# Side-chain swaps in a nanobody against muconolactone delta-isomerase

The starting design was a 118-residue nanobody (VHH) that sat with all three CDR loops against muconolactone delta-isomerase from Nocardiaceae. All structures and binding changes described here were computed, not observed in experiments.

Target sequence: MKFLVTGTFVPEADHETHMDAERRRVRELKEQGVLEQAFRRADRTGAYLIVDAPSITDVEKAIATLPFVETGIMEADIEEIESLDFIWAS

Starting nanobody: EVQLVESGGGLVQPGGSLRLSCTASGMPVLGRITGWYRQAPGNQRELAATIFIARRTEYADSVKGRFTISRDKNTVYLQMNSLKPEDTAVYYCHLARYISIYDYYDYWGQGTQVTVSS

In silico complex, binder last:
């Protein structure tokens, strides 16, 4: 199943302190096949992640290990999504 | 060292309202799965409400439409409206911190008594 994770920094979040740890963990999730793609909002207020997981509970467990989430400076939302690639893939 | 401190319990008449708070120290509430369990005399502890890491919430059928769970960085709240005698219980704050996709730690508060009686 595929999920869209939307992360938004809480007010006055100190993302600089956690940035290196965040990037390391994001890389790990990508290598594990959990993270398909990641985007930063252009205004720098948050991020979007495309996650492949068996359930929304598994998405919750995966994002819990991201430093921004673990330290409480980023609030997350999760929405199940479906690919529309069938439109151009066949 | 993680501590959860509940407050806001008390005695209220049927139809009344109470707001429970649970303040976490040692780690934030935000980024954890948190919730409220309750235990009435002679019964097993049961889940009343959960708020997940994402802002998704789940409620026991017995409280849907009457209870609302919410949170900020360090505190999780339970707004209890239209209280009934059946809601009389000790309410426990619960926090689950995932350290991997398979492993987590549970933390529990000491409980706060809610009594709904004429």
């Amino acid at each position: 199943m595929k999920f869209l994770v939307t992360g938004t920094f809480v007010p006055e979040a100190d993302h600089e302190t956690h940035m290196d740890a965040e990037r390391r963990r994001v890389r790990e999730l990508k290598e594990q096949g959990v993270l398909e793609q990641a985007f930063r909002r252009a205004d720098r207020t948050g991020a979007y992640l495309i996650v492949d997981a068996p359930s929304i509970t598994d998405v919750e467990k995966a994002i819990a290990t991201l430093p921004f989430v673990e330290t409480g400076i980023m609030e997350a939302d999760i929405e199940e999504i479906e690919s529309l690639d069938f439109i151009w893939a066949s | 060292e993680v501590q959860l401190v509940e407050s806001g319990g008390g005695l209220v008449q049927p139809g009344g309202s109470l707001r429970l708070s649970c303040t976490a120290s040692g780690m934030p509430v935000l980024g954890r799965i948190t919730g409220w369990y309750r235990q009435a005399p002679g019964n097993q502890r049961e889940l009343a409400a959960t708020i997940f890491i994402a802002r998704r919430t789940e409620y026991a059928d017995s409280v849907k439409g009457r209870f609302t769970i919410s949170r900020d960085k360090n505190t999780v709240y339970l707004q209890m409206n239209s209280l009934k005698p059946e809601d009389t219980a000790v309410y426990y704050c619960h926090l689950a911190r995932y350290i991997s996709i398979y492993d987590y730690y549970d933390y529990w508060g000491q409980g706060t008594q809610v009594t709904v009686s004429s």

Numbering is sequential along each chain and follows no antibody scheme.

In CDR2, F52, I53 and R56 lay along the target's helical stretch from I56 to A64, and the backbone of I53 and A54 hydrogen-bonded to target E60. Binder A54 and R55 also reached the target strand bearing D77. R32 in CDR1 and R97 in CDR3 formed salt bridges with target E70. Binder L30 rested against target G72 and E75, and binder Y98 against target K61.

Each step was made from the best design so far, called the template.

## Step 1: G to Q at position 31

Predicted affinity after this CDR1 swap stood below that of the template. G31 had only grazed target A64 and V69, and the glutamine variant could not be placed reliably. There may have been little room for a side chain, but no contacts could confirm that. Glycine stayed.

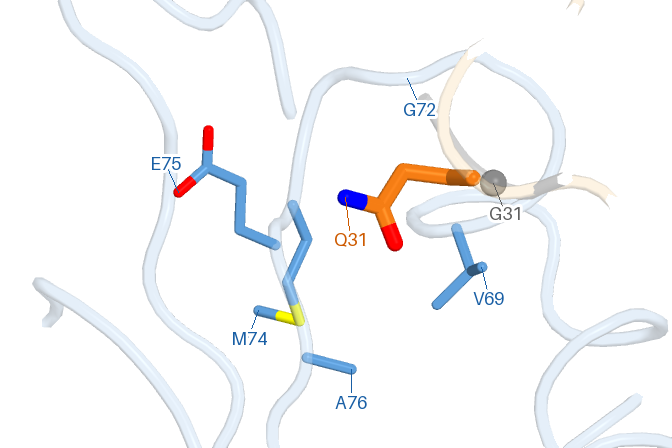
G to Q at position 31, with the old side chain in gray, the new one in orange and target V69, G72, M74, E75 and A76 in blue. In every panel, a dashed line is a polar contact in that particular model; a bond that most other predictions lack is treated as absent in the text.

## Step 2: A to S at position 54, Y to D at position 102

The computed effect of these swaps on binding, judged against the template, was a large improvement. In CDR2, S54 kept the backbone hydrogen bond to target E60 and added one from its hydroxyl, staying against target I78 while leaving D77. Position 102 in CDR3 had no lasting contact before or after.

Nearby, binder I33 met target E60, binder I53 traded packing on target E60 for V69, and binder R56 hydrogen-bonded to target T57. A small donor beside a carboxylate was a plausible source of the gain, though neither swap was tested alone. Both were carried forward.

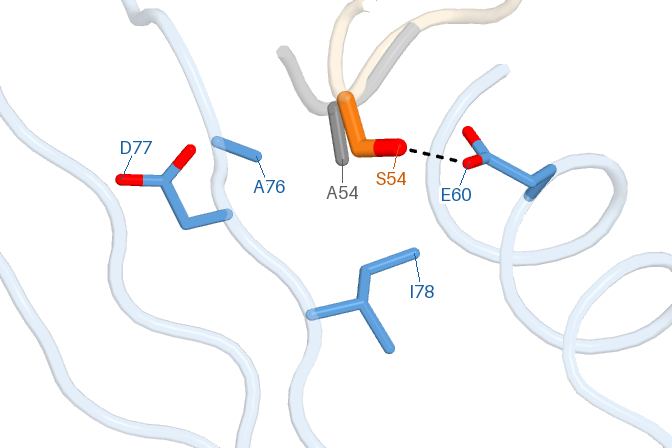
A to S at position 54, with target E60, A76, D77 and I78.

## Step 3: Y to D at position 98

This CDR3 variant was predicted to be strongly affinity-lowering. Y98 had lain against target K61 and A64, whereas D98 put a negative charge near target E70. New contacts arose around target G72 and E75, but binder I33 and I53 lost contacts with target E60. Charge repulsion and the missing ring probably both contributed, and tyrosine was retained.

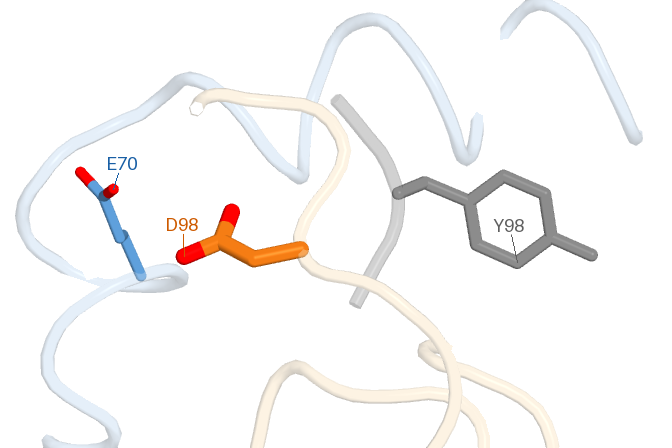
Y to D at position 98 near target E70, with the old binder laid onto the new pose.

## Step 4: R to Q at position 56

In modelled binding, this CDR2 variant was severely impaired. R56 had packed against target I56, hydrogen-bonded to T57 and formed a salt bridge with E60. Glutamine kept only the packing, which suggested that arginine's reach and charge mattered here. The swap was dropped.

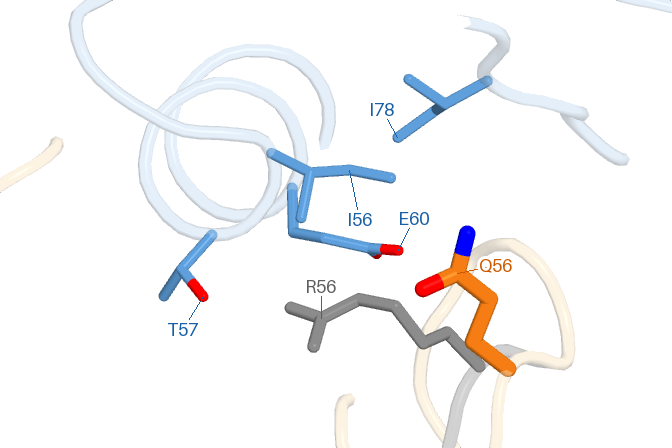
R to Q at position 56, with target I56, T57, E60 and I78.

## Step 5: L to H at position 30, I to L at position 99

Versus the template, this variant was predicted to be about as good a binder. In CDR1, L30 had brushed target G72, while H30 settled against it and hydrogen-bonded to its backbone. Position 99 in CDR3 skimmed target T65 with either side chain. The added bond brought no evident net benefit, and neither swap was kept.

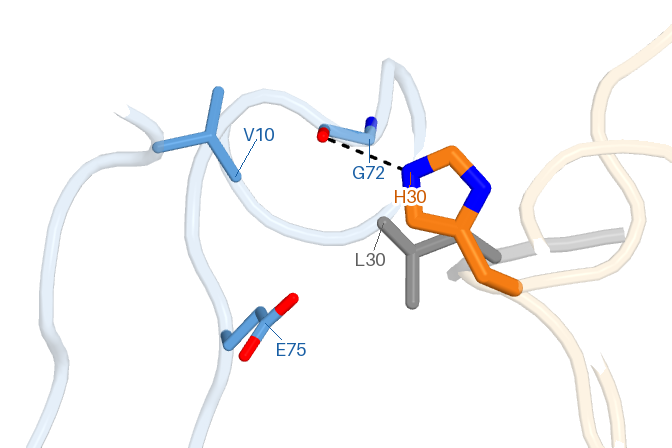
L to H at position 30, with target V10, G72 and E75.

## Step 6: S to N at position 100

This variant was expected to bind the target better. S100 in CDR3 had made only glancing contact with target T65, but N100 hydrogen-bonded to the target's helical residues R25 and Q32. The longer amide, which can both donate and accept hydrogen bonds, apparently reached partners that serine could not. N100 entered the template.

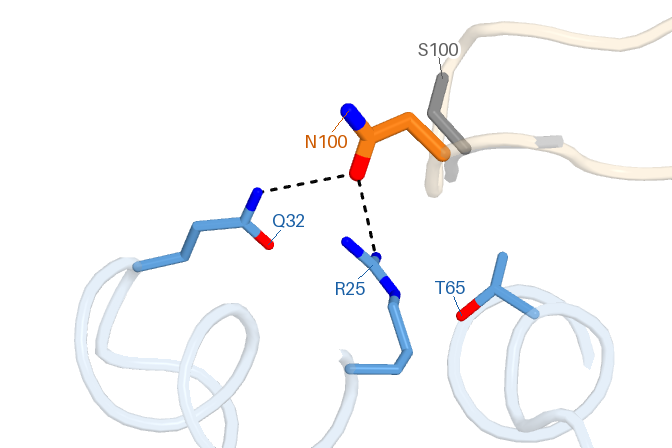
S to N at position 100, with target R25, Q32 and T65.

## Step 7: I to F at position 33, F to W at position 52

Computed affinity after these swaps stood far below that of the template. In CDR1, F33 kept isoleucine's contacts with target E60 and K61 and added A64. In CDR2, W52 lay against target T57 and E60 as phenylalanine had.

The losses appeared in CDR3, where N100 no longer bonded to target R25 and Q32, and I101 left target V34. The added bulk may have shifted the nanobody, though the two swaps could not be judged separately. Both were discarded.

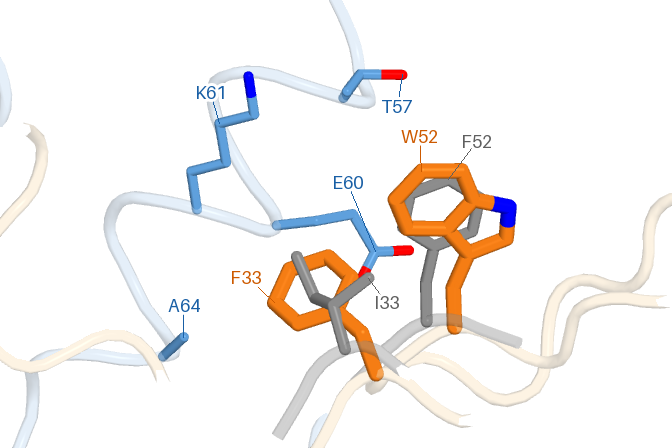
I to F at position 33 and F to W at position 52, with target T57, E60, K61 and A64.

## Step 8: R to Y at position 32, F to L at position 52

The predicted effect of this pair on binding was a large reduction. Binder R32 had held target E70 through packing, a salt bridge and a hydrogen bond to its backbone, while binder F52 had covered target T57 and E60. The variant had no dependable placement on the target, so contacts could not show which swap did the harm. The template stood.

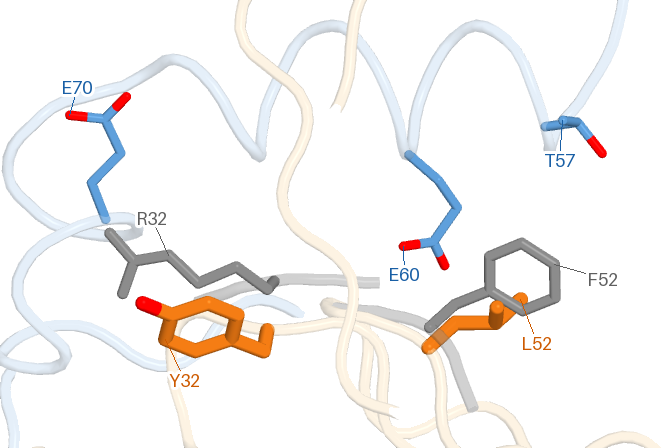
R to Y at position 32 and F to L at position 52, with target T57, E60 and E70.

## Step 9: F to T at position 52, Y to F at position 98

This variant was modelled as sharply affinity-lowering. Binder T52 hydrogen-bonded to target E60 and stayed against it, but no longer covered T57. Binder F98 kept target K61 and added A64.

CDR1 gained contacts at target T71, G72 and E75, yet its I33 came away from target E60 and K61, and binder R56 lost its bond to target T57. The ring at position 52 may have supported these neighbours, although neither swap was isolated. Neither was adopted.

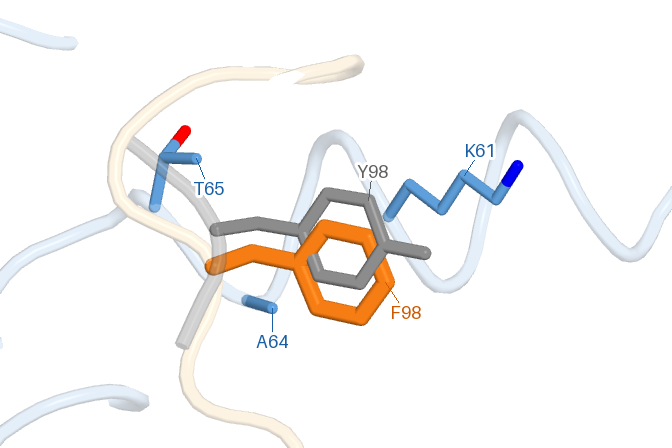
Y to F at position 98, with target K61, A64 and T65.

## Step 10: I to Y at position 33, S to F at position 54

Predicted binding was greatly impaired in this variant. Binder I33 had rested on target E60 and K61, and binder S54 had bonded to target E60 beside I78. No trustworthy pose emerged with the two aromatic rings, so crowding around target E60 remained only a possible explanation. The template was left alone.

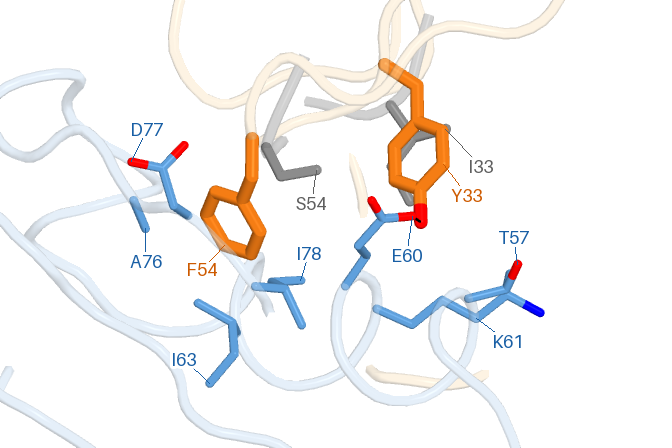
I to Y at position 33 and S to F at position 54, with target T57, E60, K61, I63, A76, D77 and I78.

## Step 11: R to V at position 56

Versus the template, this variant was predicted to be a much weaker binder. Valine kept none of arginine's contacts with target I56, T57 and E60. Binder Y98 gained target A64, but binder I33 lost target E60 and K61, and binder F52 lost target T57. As with glutamine, a shorter, uncharged side chain seemed unable to secure this helix. Arginine remained.

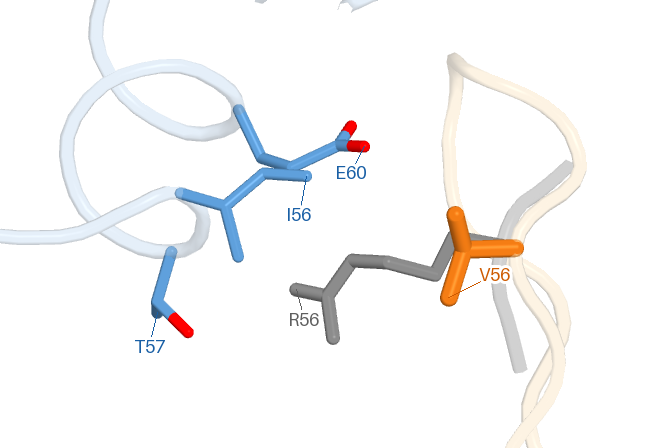
R to V at position 56, with target I56, T57 and E60.

## Step 12: R to H at position 56, R to S at position 97

This variant was expected to bind the target far worse. Binder H56 still touched target I56 but lacked arginine's bonds to T57 and E60. In CDR3, S97 lost the salt bridge to target E70, and N100 let go of target R25 and Q32. New packing at target D77 and A64 evidently did not compensate.

Removing positive charges from an acidic site was a likely cause. Since swaps at position 56 alone had been very costly, the share due to position 97 was unclear. Both swaps were rejected.

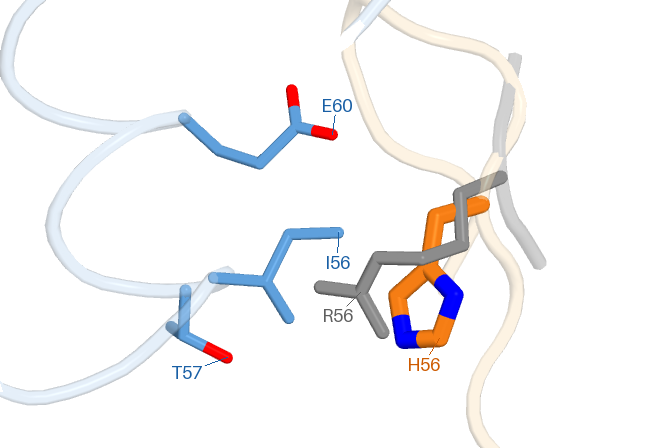
R to H at position 56, with target I56, T57 and E60.

## Step 13: I to V at position 33

This variant was computed to be strongly affinity-lowering. Although only one carbon smaller, V33 made no lasting contact where isoleucine had met target E60 and K61. Binder F52 and R56 also lost their links to target T57, and binder I53 left target V69, while contacts formed at target A64, E75 and D77. Together with the aromatic variants, this suggested a narrow tolerance for size at position 33. Isoleucine stayed.

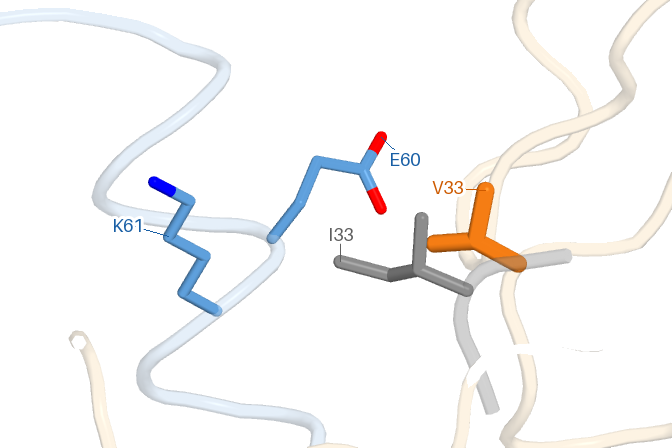
I to V at position 33, with target E60 and K61.

## Step 14: P to I at position 28

Judged against the template, the modelled effect of this CDR1 swap on binding was an improvement. Proline had made no stable contact, whereas I28 leaned on target T71. Binder Y98 also gained target A64, and binder R32 lost its salt bridge with target E70. The added nonpolar packing, perhaps helped by a less constrained backbone, seemed to outweigh that loss. I28 was carried forward.

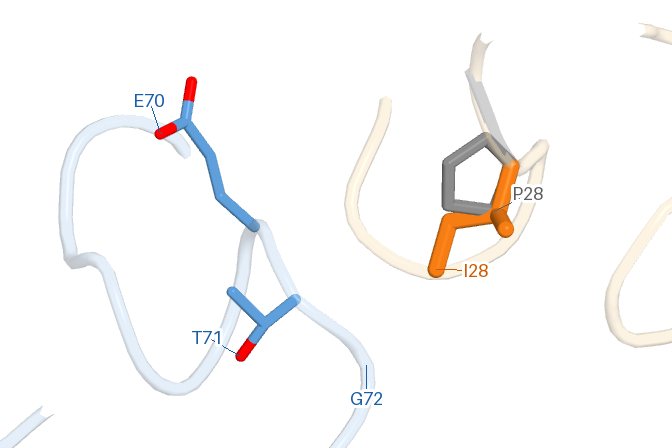
P to I at position 28, with target E70, T71 and G72.

## Step 15: R to Q at position 55, N to R at position 100

This variant was predicted to be affinity-lowering. In CDR2, R55 had by now formed a salt bridge with target E75, and glutamine found no steady partner. In CDR3, R100 only skirted target R25, Q32 and T65, without asparagine's hydrogen bonds, possibly because it faced another arginine. Either loss could have explained the result, and neither swap was kept.

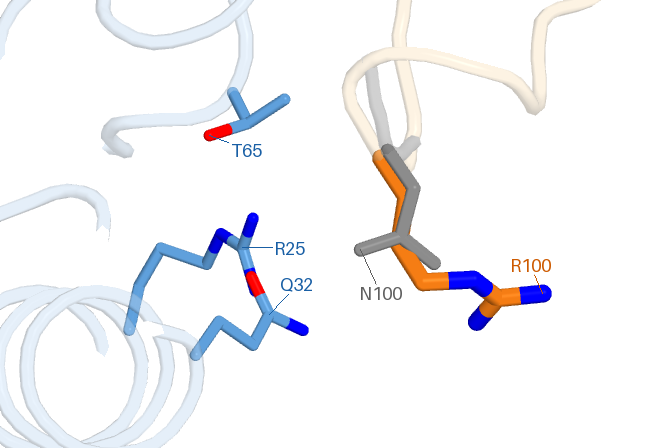
N to R at position 100, with target R25, Q32 and T65.

## Step 16: L to S at position 30, R to H at position 32

In computed binding, this CDR1 variant was improved. L30 had lightly touched target V69, E70 and G72, and S30 brushed only G72. H32 stayed against target E70 without arginine's hydrogen bond to its backbone, while I101 in CDR3 gained packing on target D58. These contacts did not clearly explain the gain or assign it to one swap. Both were kept.

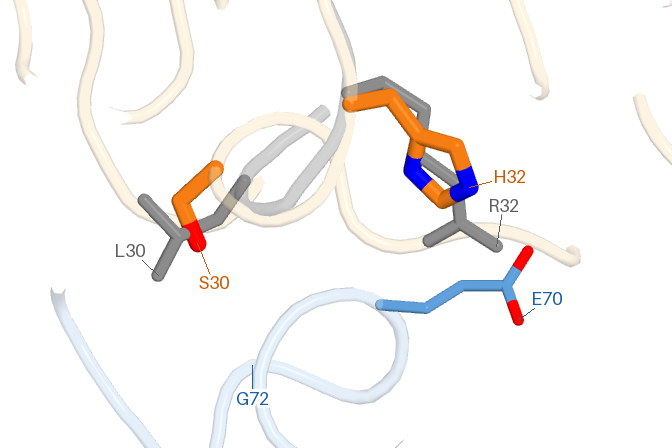
L to S at position 30 and R to H at position 32, with target E70 and G72.

## The design with I28, S30, H32, S54, N100 and D102

The best design overall came from step 16 and included the swaps from steps 2, 6 and 14. It was predicted to bind far better than the starting nanobody, and its interface was modelled with confidence.

Final sequence: EVQLVESGGGLVQPGGSLRLSCTASGMIVSGHITGWYRQAPGNQRELAATIFISRRTEYADSVKGRFTISRDKNTVYLQMNSLKPEDTAVYYCHLARYINIDDYYDYWGQGTQVTVSS

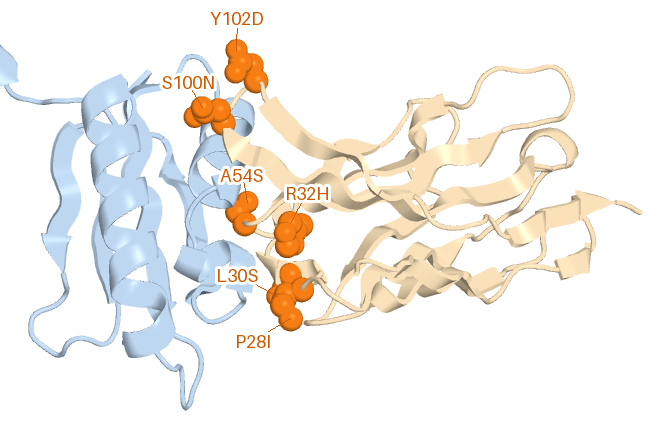
The whole final complex, with the target in pale blue, the binder in pale orange and the side chains that differ from the start as orange spheres.

## What the predictions favored

The predictions favored a binder fitted closely around target E60 and its helix. That meant isoleucine at binder position 33, phenylalanine at 52, nonpolar packing and a backbone bond from I53, a small hydrogen-bond donor at 54, and arginine at 56. Single swaps supported the choices at 33 and 56, while the evidence for 52 and 54 came from pairs.

Around this core, the favored design paired binder R55 and R97 with target E75 and E70, and laid an aromatic ring at 98 on target K61. It used a neutral amide at 100 for target R25 and Q32, and a hydrophobic side chain at 28 for target T71. Binder I101, never varied, covered target D58, K61 and A62. Position 30 accepted polar residues, and position 32 did not require arginine.

The changes to avoid, by these predictions, were acidic side chains near target E70, shorter or uncharged replacements for binder R56, glutamine in place of binder G31, and either trimming or enlarging binder I33 and F52 where they packed against target E60.